Side-chain replacements in an antibody Fv directed at a bacterial DUF4258 domain-containing protein

The site on this bacterial DUF4258 domain-containing protein posed a problem of mixed chemistry. Aromatic and aliphatic side chains lay among acidic and basic ones, so a binder had to cover nonpolar surface without stranding charged groups away from water or a partner. All structures and binding effects described here were computed, not measured, and may be mistaken.

Target sequence: MNYDTIRQCVQGCRFTDHARREMETEPLGRISVDEILGVLDSGGIIEEYPDDGPYPSCLIFGRTQEGRPLHVVCAPVVDEGRLIIITVYQPDPARWEADWRRRKVR

Starting Fv: VH: EVQLVQSGAEVKKPGASVKVSCKASGYTFTDRAMHWVRQAPGQGLEWIGYINLKKGKITYRRKFQGRVTMTADTSTSTVYMELSSLRSEDTAVYYCARAKSKLNPLSPFDYWGQGTLVTVSS VL: DVQVTQSPSSLSASVGDRVTITCRSSQSVDFFDLIDLLSWYLHKPGKAPQLLIYEASKRASGVPDRFSGSGSGTDFTLTISSLQPEDFATYYCQQTKSEPLTFGQGTKVEIK

Computed backbone of the complex, before any changes:
Amino acid sequence: MNYDTIRQCVQGCRFTDHARREMETEPLGRISVDEILGVLDSGGIIEEYPDDGPYPSCLIFGRTQEGRPLHVVCAPVVDEGRLIIITVYQPDPARWEADWRRRKVR
Amino acid sequence: EVQLVQSGAEVKKPGASVKVSCKASGYTFTDRAMHWVRQAPGQGLEWIGYINLKKGKITYRRKFQGRVTMTADTSTSTVYMELSSLRSEDTAVYYCARAKSKLNPLSPFDYWGQGTLVTVSS
Amino acid sequence: DVQVTQSPSSLSASVGDRVTITCRSSQSVDFFDLIDLLSWYLHKPGKAPQLLIYEASKRASGVPDRFSGSGSGTDFTLTISSLQPEDFATYYCQQTKSEPLTFGQGTKVEIK
């Protein structure tokens, strides 16, 4: 998928129960809806999950207005004009390279 | 081929603890959450909780909170579930089960371990 | 908590019979009115449970097409169109919309 698909669906943004819990319990500080919307506006796709259900999904990296790095996992449902936020987190430097795009080798 | 292989049957006395292992193979261990489910004799399936192996975050069903501990060893691709302060009603077959989704731990379980019988008797 | 209730608790059937099992949830288990997060499992004594159906109607890999799932919202059905000898087992439905993840109490399908 490309980023224009994400942009087409962002007006219909919806959050799973899991995503809402992860936003409230983020160890590096609570994540707000406004932070996520900012990342969706300015970020880029760094991984794709075409076979993960219920809909094909992707991982987006971007920074908030205040420079906070976030990872947003979402599934665009283009026919419905909805963007389902599956999970969100601030990436852990122990698991991600300094660019926040490449996973550290395991 | 994906496989989940559990440790063998255990017999315990009330008040003891049991630690069940689940060794995963055939996929990238940290890609999926691992759930634990039990089945007491004559009963249905009961969800215990899961460990998110990508983040190390753990969720327990409220009923088990305080008595269950889940851990993982990435070097051996093994998940552990420890249940303490055992009672006779904890007698059950305990299963590990892999979340189908890489991203949402609240997903169906596409592969299960063979089960571990834990018997709690005086 | 979302309760999931199966009916019947048990049934007896012959090879070749059409079997239906129902599952009712106390709340809708939909994913934003798009799909239903309801799964079906087969469980034989001494064996690991096996995923049959997910998202109410999708067959898991390797599951024969005699197994089908239907329903939406709170009412779901597993159908076995022509029962085979290997199908005598206990069947469970499961919702995965919200924690705690919950299973139906099971339906035992026995040979007549």

Binder residues are marked HC (heavy chain) or LC (light chain), and unmarked residues belong to the target. Numbering is sequential along each chain and follows no antibody scheme. Each trial was built on, and compared with, the best design up to that point, the incumbent.

Trial 1. The binder bearing LC L34D/E99Q was predicted to underperform the incumbent. In CDR-L1, LC L34 had rested against Y55, V77 and E80, while LC E99 in CDR-L3 had formed a salt bridge with R21. The variant could not be placed reliably on the target. A carboxylate near E80 and the loss of an ion pair were both plausible costs, but their effects could not be separated.

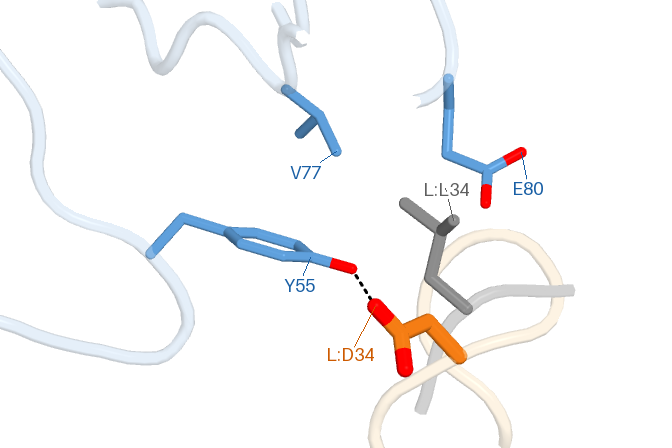
LC L34D beside Y55, V77 and E80, with the old side chain gray, the new one orange and target residues blue. Each close-up shows one of several predicted models, with close polar atoms joined by dashes; the text follows the consensus of the predictions, so the two can differ.

Trial 2. HC K54D/LC E99K registered a regression in computed binding. In CDR-H2, HC K54 had made a backbone hydrogen bond to R95 while lying near the like-charged R103. No dependable binding geometry emerged for the variant. Charge reversal at LC 99 may have turned attraction to R21 into repulsion, although neither replacement was tested alone.

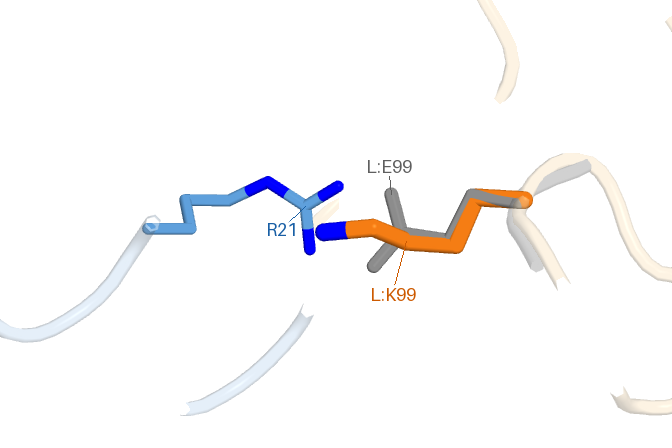
LC E99K beside R21, with the variant laid onto the earlier design's pose.

Trial 3. Of the incumbent and the LC S98V variant, the better predicted binder was the incumbent. LC S98, in CDR-L3, had only grazed D17, and the variant's placement was uncertain. A branched, nonpolar side chain may suit the neighborhood of a carboxylate less well than a small hydroxyl does.

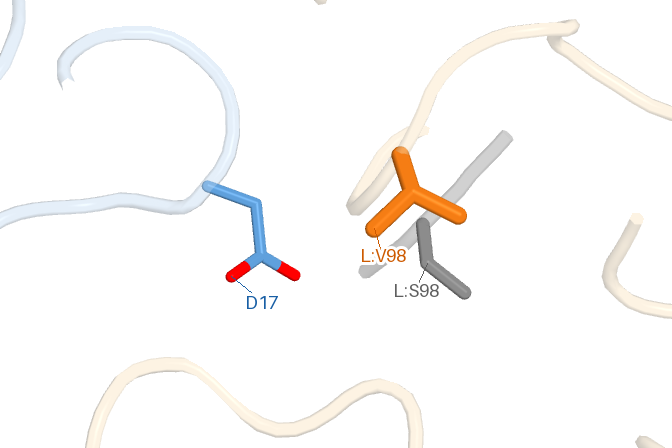
LC S98V beside D17.

Trial 4. Relative to the incumbent, HC L103T was predicted to bind far better. The leucine, in CDR-H3, had packed against Y49, V73 and D52 and made a backbone hydrogen bond to D52. Threonine kept that bond and the Y49 and V73 contacts, but exchanged packing against D52 for a second hydrogen bond. It probably suited this boundary by offering a methyl group to the nonpolar surface and a hydroxyl to the carboxylate. The replacement was carried forward.

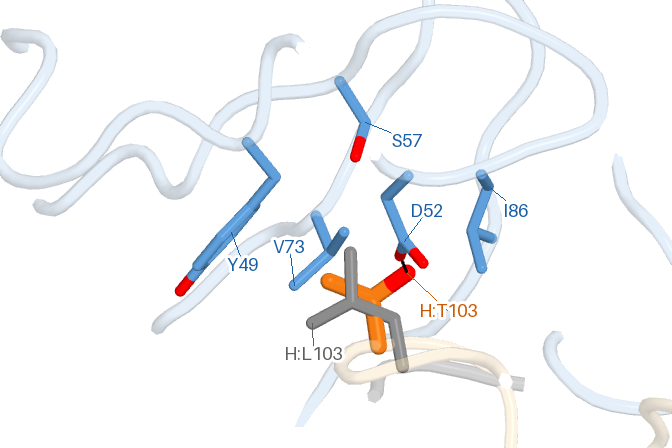
HC L103T among Y49, D52, S57, V73 and I86.

Trial 5. The binder bearing LC L34I/E55G fell short of the incumbent in predicted binding. LC I34 retained Y55 and V77, traded E80 for R82 and I84, and added a backbone hydrogen bond to Y55. In CDR-L2, LC E55 had lain against P54, whereas glycine found no lasting contact. Elsewhere, LC F31 moved from P54 toward R14 and F15, and backbone hydrogen bonds from HC T103 to D52 and HC L53 to R95 disappeared. These losses may have outweighed the gains, with neither replacement individually implicated.

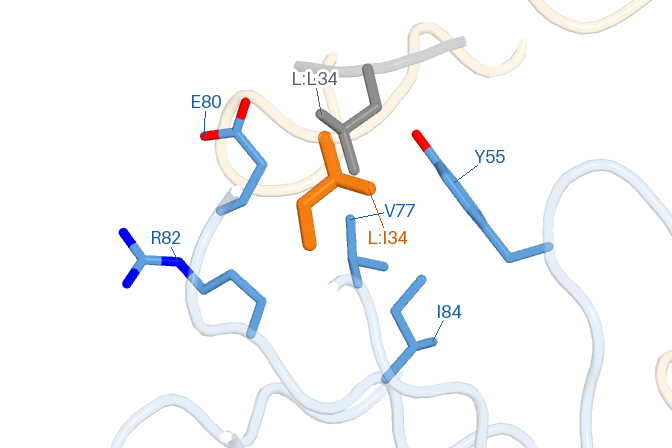
LC L34I among Y55, V77, E80, R82 and I84.

Trial 6. HC N104H marked a step down from the incumbent in modelled affinity. Both asparagine and histidine packed against I86 from this CDR-H3 position, so the contacts did not explain the decline.

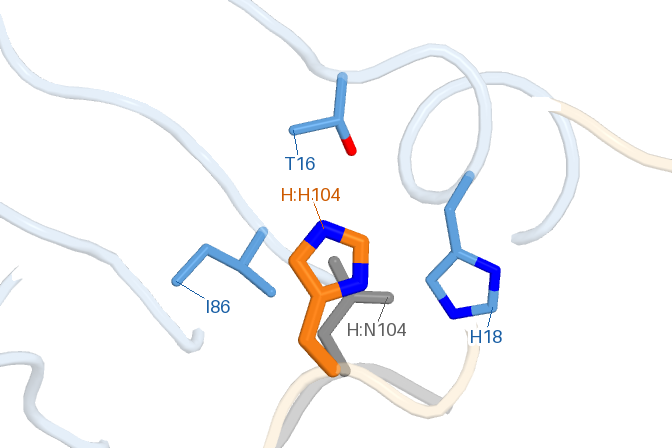
HC N104H with T16, H18 and I86.

Trial 7. Between the incumbent and the HC K55I variant, the prediction favored the variant. The CDR-H2 lysine had paired with E22 and leaned on Y89. Isoleucine gave up the salt bridge but kept the aromatic contact, and nearby HC K57 gained packing against T25. Because HC K57 also paired with E22, a second charge may have been worth less than a nonpolar neighbor for Y89. The replacement joined HC L103T in the incumbent.

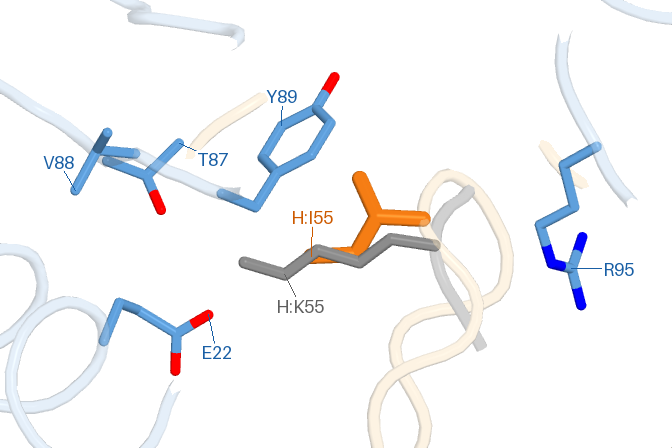
HC K55I with E22, T87, V88, Y89 and R95.

Trial 8. Compared with the incumbent, LC K97Y was expected to bind worse. Lysine and tyrosine alike made only marginal contact with D17 from CDR-L3. The differences lay elsewhere: LC F31 left P54 and Y55 for R14, F15 and T16, and HC K57 lost its packing against T25. The ring may have acted indirectly, since the local contacts offered no explanation.

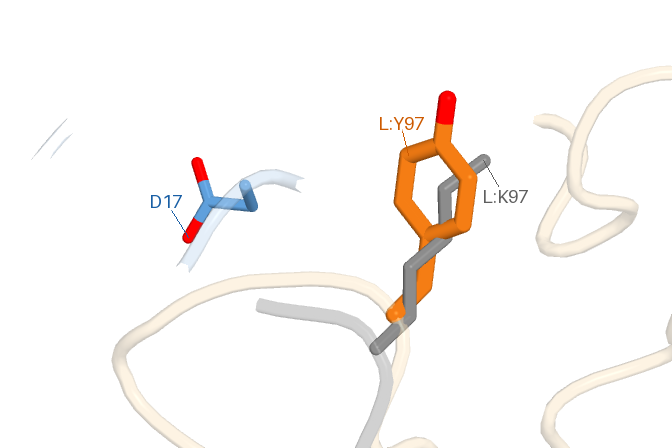
LC K97Y beside D17.

Trial 9. The binder bearing HC K57R was predicted to perform like the incumbent. The CDR-H2 lysine had packed against E22 and T25, with a salt bridge to the former and hydrogen bonds to the latter. Arginine paired with both E22 and E26 and reached P27, but relinquished T25. The exchange appeared to be an even one, and lysine was retained.

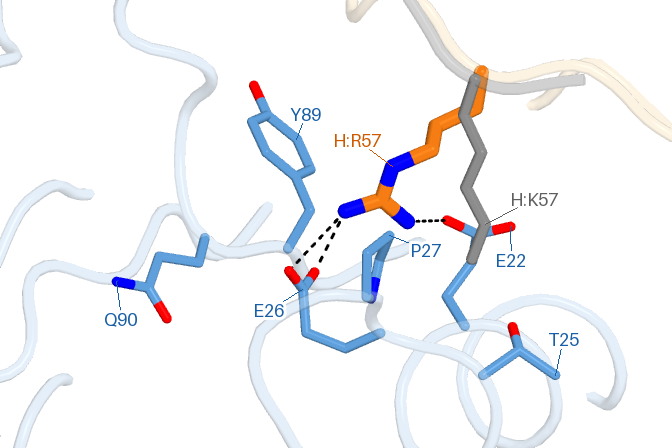
HC K57R with E22, T25, E26 and P27.

Trial 10. HC T59Y brought no appreciable change in computed binding and was not kept. The CDR-H2 threonine had scarcely reached R21, whereas tyrosine packed against it. LC E99 also gained a hydrogen bond to H18, and HC K57 a salt bridge to E26. However, HC K57 lost packing against E22 and T25 and a hydrogen bond to T25, which may have cancelled those gains.

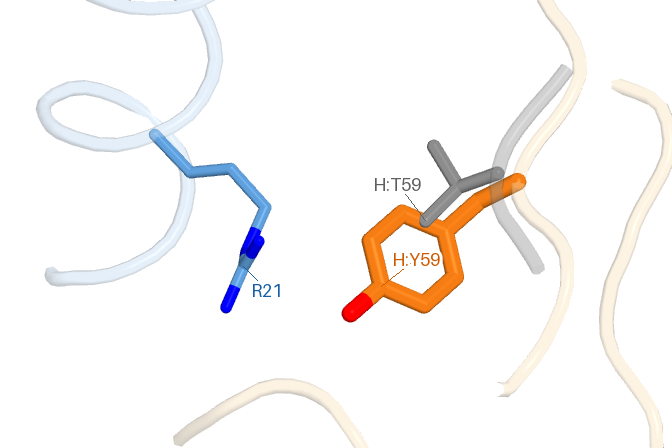
HC T59Y beside R21.

Trial 11. Of the incumbent and the HC T103Y variant, the incumbent was by far the better predicted binder. Tyrosine preserved packing against Y49 and V73, extended it to Y89, and hydrogen-bonded to Y49, Y89 and target R103. Both of threonine's hydrogen bonds to D52 were lost. The large ring probably displaced this part of CDR-H3 from the aspartate, at a cost its new contacts did not repay.

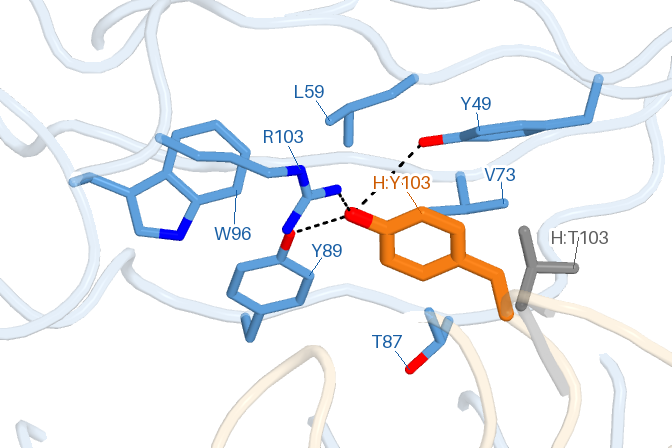
HC T103Y among target residues including Y49, V73, Y89 and R103.

Trial 12. Relative to the incumbent, LC F31Q was predicted to bind about the same and was not adopted. The CDR-L1 phenylalanine had touched P54, Y55, I84 and I86, while glutamine packed only against T16. LC L34 picked up I84, and LC I35 lost Y55. Despite its broad contact, the aromatic ring appeared dispensable.

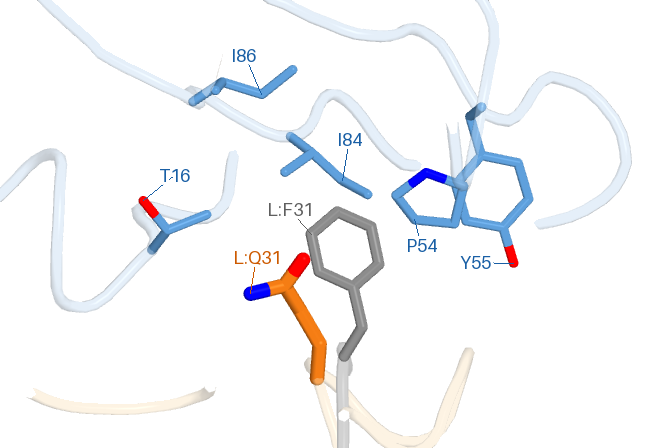
LC F31Q with T16, P54, Y55, I84 and I86.

Trial 13. The binder bearing LC E55I underperformed the incumbent in the prediction. Isoleucine lay against P54 as glutamate had, but HC K102 and HC T103 both lost their backbone hydrogen bonds to D52, and LC F31 shifted toward R14 and F15. The HC T103 bond had also vanished in trial 5, suggesting that this CDR-L2 glutamate helped to keep CDR-H3 seated on the target loop containing D52.

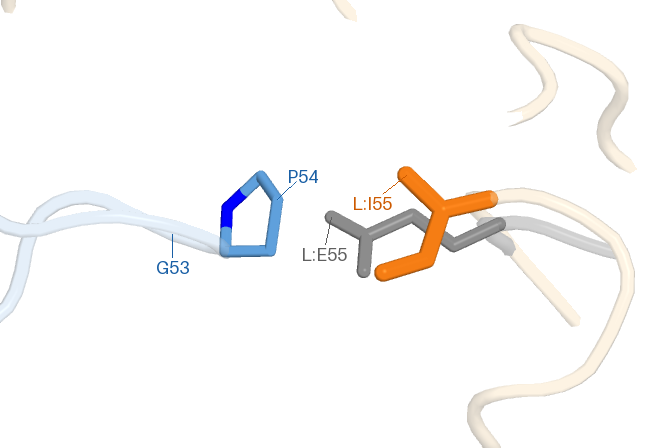
LC E55I beside G53 and P54.

Trial 14. HC K102I left modelled affinity essentially unchanged, and the incumbent stood. Isoleucine preserved the lysine's backbone hydrogen bond to D52 and added packing against Y49, while HC K57 ceased to pack against T25. This CDR-H3 position seemed to contribute mainly through its backbone, which either residue could supply.

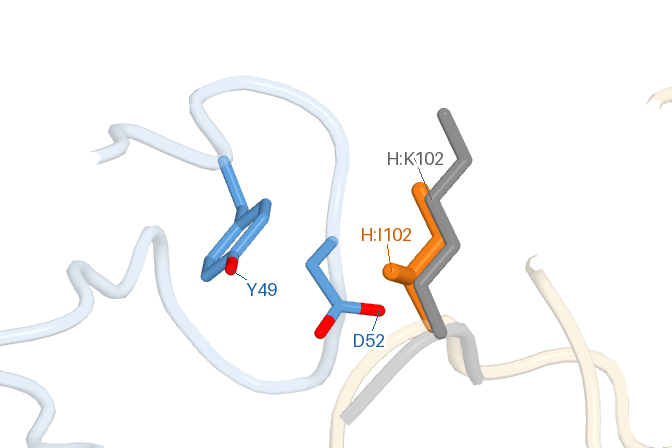
HC K102I beside Y49 and D52.

Trial 15. Between the incumbent and the HC K54H variant, the prediction favored neither. Lysine had packed against Y49 and made a backbone hydrogen bond to target R103, despite their like charges. Histidine kept that bond, added another to R103 and removed the close charge pairing. Losing the Y49 contact, along with the packing of HC K57 against T25, may have offset the benefit. Lysine stayed.

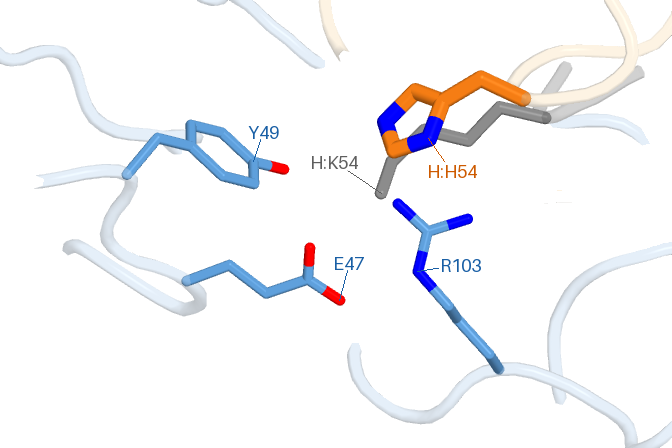
HC K54H with target E47, Y49 and R103.

Trial 16. Compared with the incumbent, LC F31E/I35V was expected to bind better. Glutamate gave up the phenylalanine's contacts with P54, I84 and I86, packed against T16 and Y55, and hydrogen-bonded to Y55. The smaller LC V35 still covered P54 and Y55. Further packing appeared between HC N104 and H18, LC K97 and D17, and LC E99 and R21, suggesting a closer fit against the target helix. Neither CDR-L1 replacement could be credited alone, and both were carried forward.

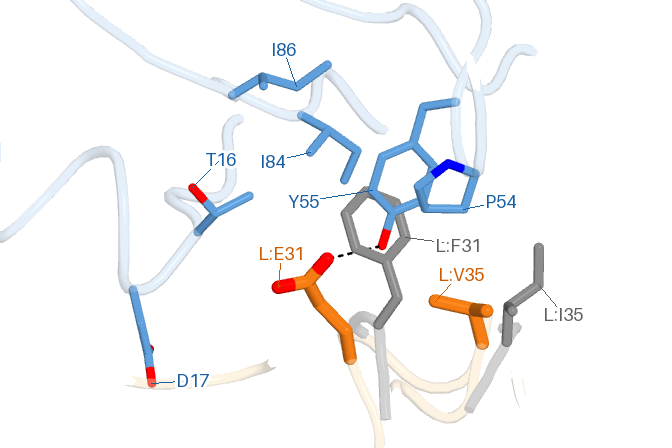
LC F31E/I35V with T16, D17, P54, Y55, I84 and I86.

Trial 17. The binder bearing HC K57R, now built on the new incumbent, matched it in predicted binding. Arginine kept the lysine's contacts with E22 and a hydrogen bond to T25, and again reached E26 and P27. It lost the packing against T25 and the bond to that residue's backbone. As in trial 9, either long cation appeared adequate, and lysine was kept.

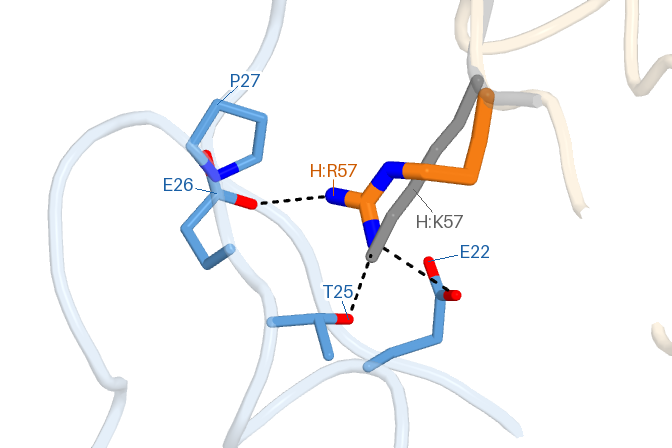
HC K57R beside E22, T25, E26 and P27.

Trial 18. HC L53E amounted to no clear change in computed binding and was not retained. The CDR-H2 leucine had only brushed R95, whereas glutamate formed salt bridges with R95 and R106 and a backbone hydrogen bond to R95. Meanwhile, HC K54 lost Y49 and HC K57 lost part of its hold on T25. Those losses, or the cost of drawing charged groups out of water, may have absorbed the gain.

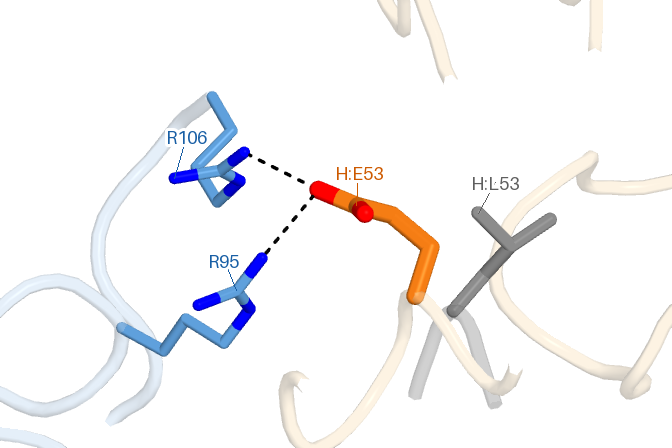
HC L53E beside R95 and R106.

The best design overall was that of trial 16, which carried HC K55I/L103T and LC F31E/I35V. It was predicted to bind far better than the starting Fv, and its interface was modelled with confidence.

Final Fv: VH: EVQLVQSGAEVKKPGASVKVSCKASGYTFTDRAMHWVRQAPGQGLEWIGYINLKIGKITYRRKFQGRVTMTADTSTSTVYMELSSLRSEDTAVYYCARAKSKTNPLSPFDYWGQGTLVTVSS VL: DVQVTQSPSSLSASVGDRVTITCRSSQSVDEFDLVDLLSWYLHKPGKAPQLLIYEASKRASGVPDRFSGSGSGTDFTLTISSLQPEDFATYYCQQTKSEPLTFGQGTKVEIK

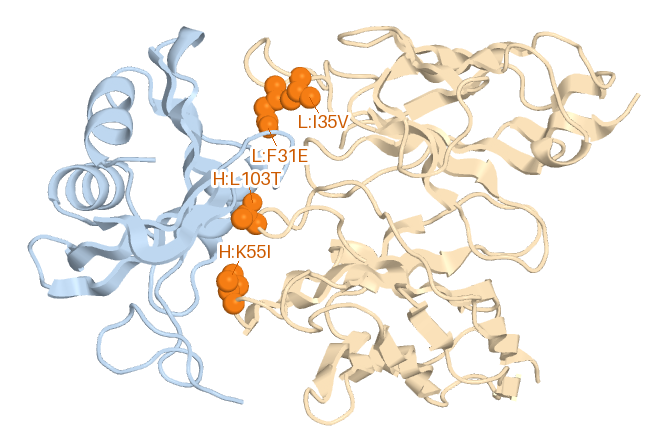
The whole final complex, with the target pale blue, the binder pale orange and side chains that differ from the start shown as orange spheres.

The predictions most strongly favored a CDR-H3 that satisfied D52, with hydrogen bonds from HC S101, the backbone of HC 102, and HC T103. Threonine, small and partly polar, served far better than leucine or tyrosine at HC 103. In CDR-H2, they favored nonpolar isoleucine at HC 55 against Y89 and accepted either lysine or arginine at HC 57 beside E22. In CDR-L1, they preferred glutamate at LC 31 together with valine at LC 35, both contacting Y55. The final interface also included nonpolar packing by LC F32 and LC L34 around I84, and by HC P105 and HC L106 on H18, plus the salt bridge from LC E99 to R21, although none of these was tested in isolation.

The predictions disfavored isoleucine in place of LC E55, as well as the bulkier replacements HC N104H, LC K97Y and LC S98V. Paired replacements argued more tentatively against an acid at LC 34 or removal of the acid at LC 99. Extra salt bridges from CDR-H2 brought no predicted advantage, and every variant that lost a hydrogen bond to D52 was predicted to bind worse, whatever contacts it gained in return.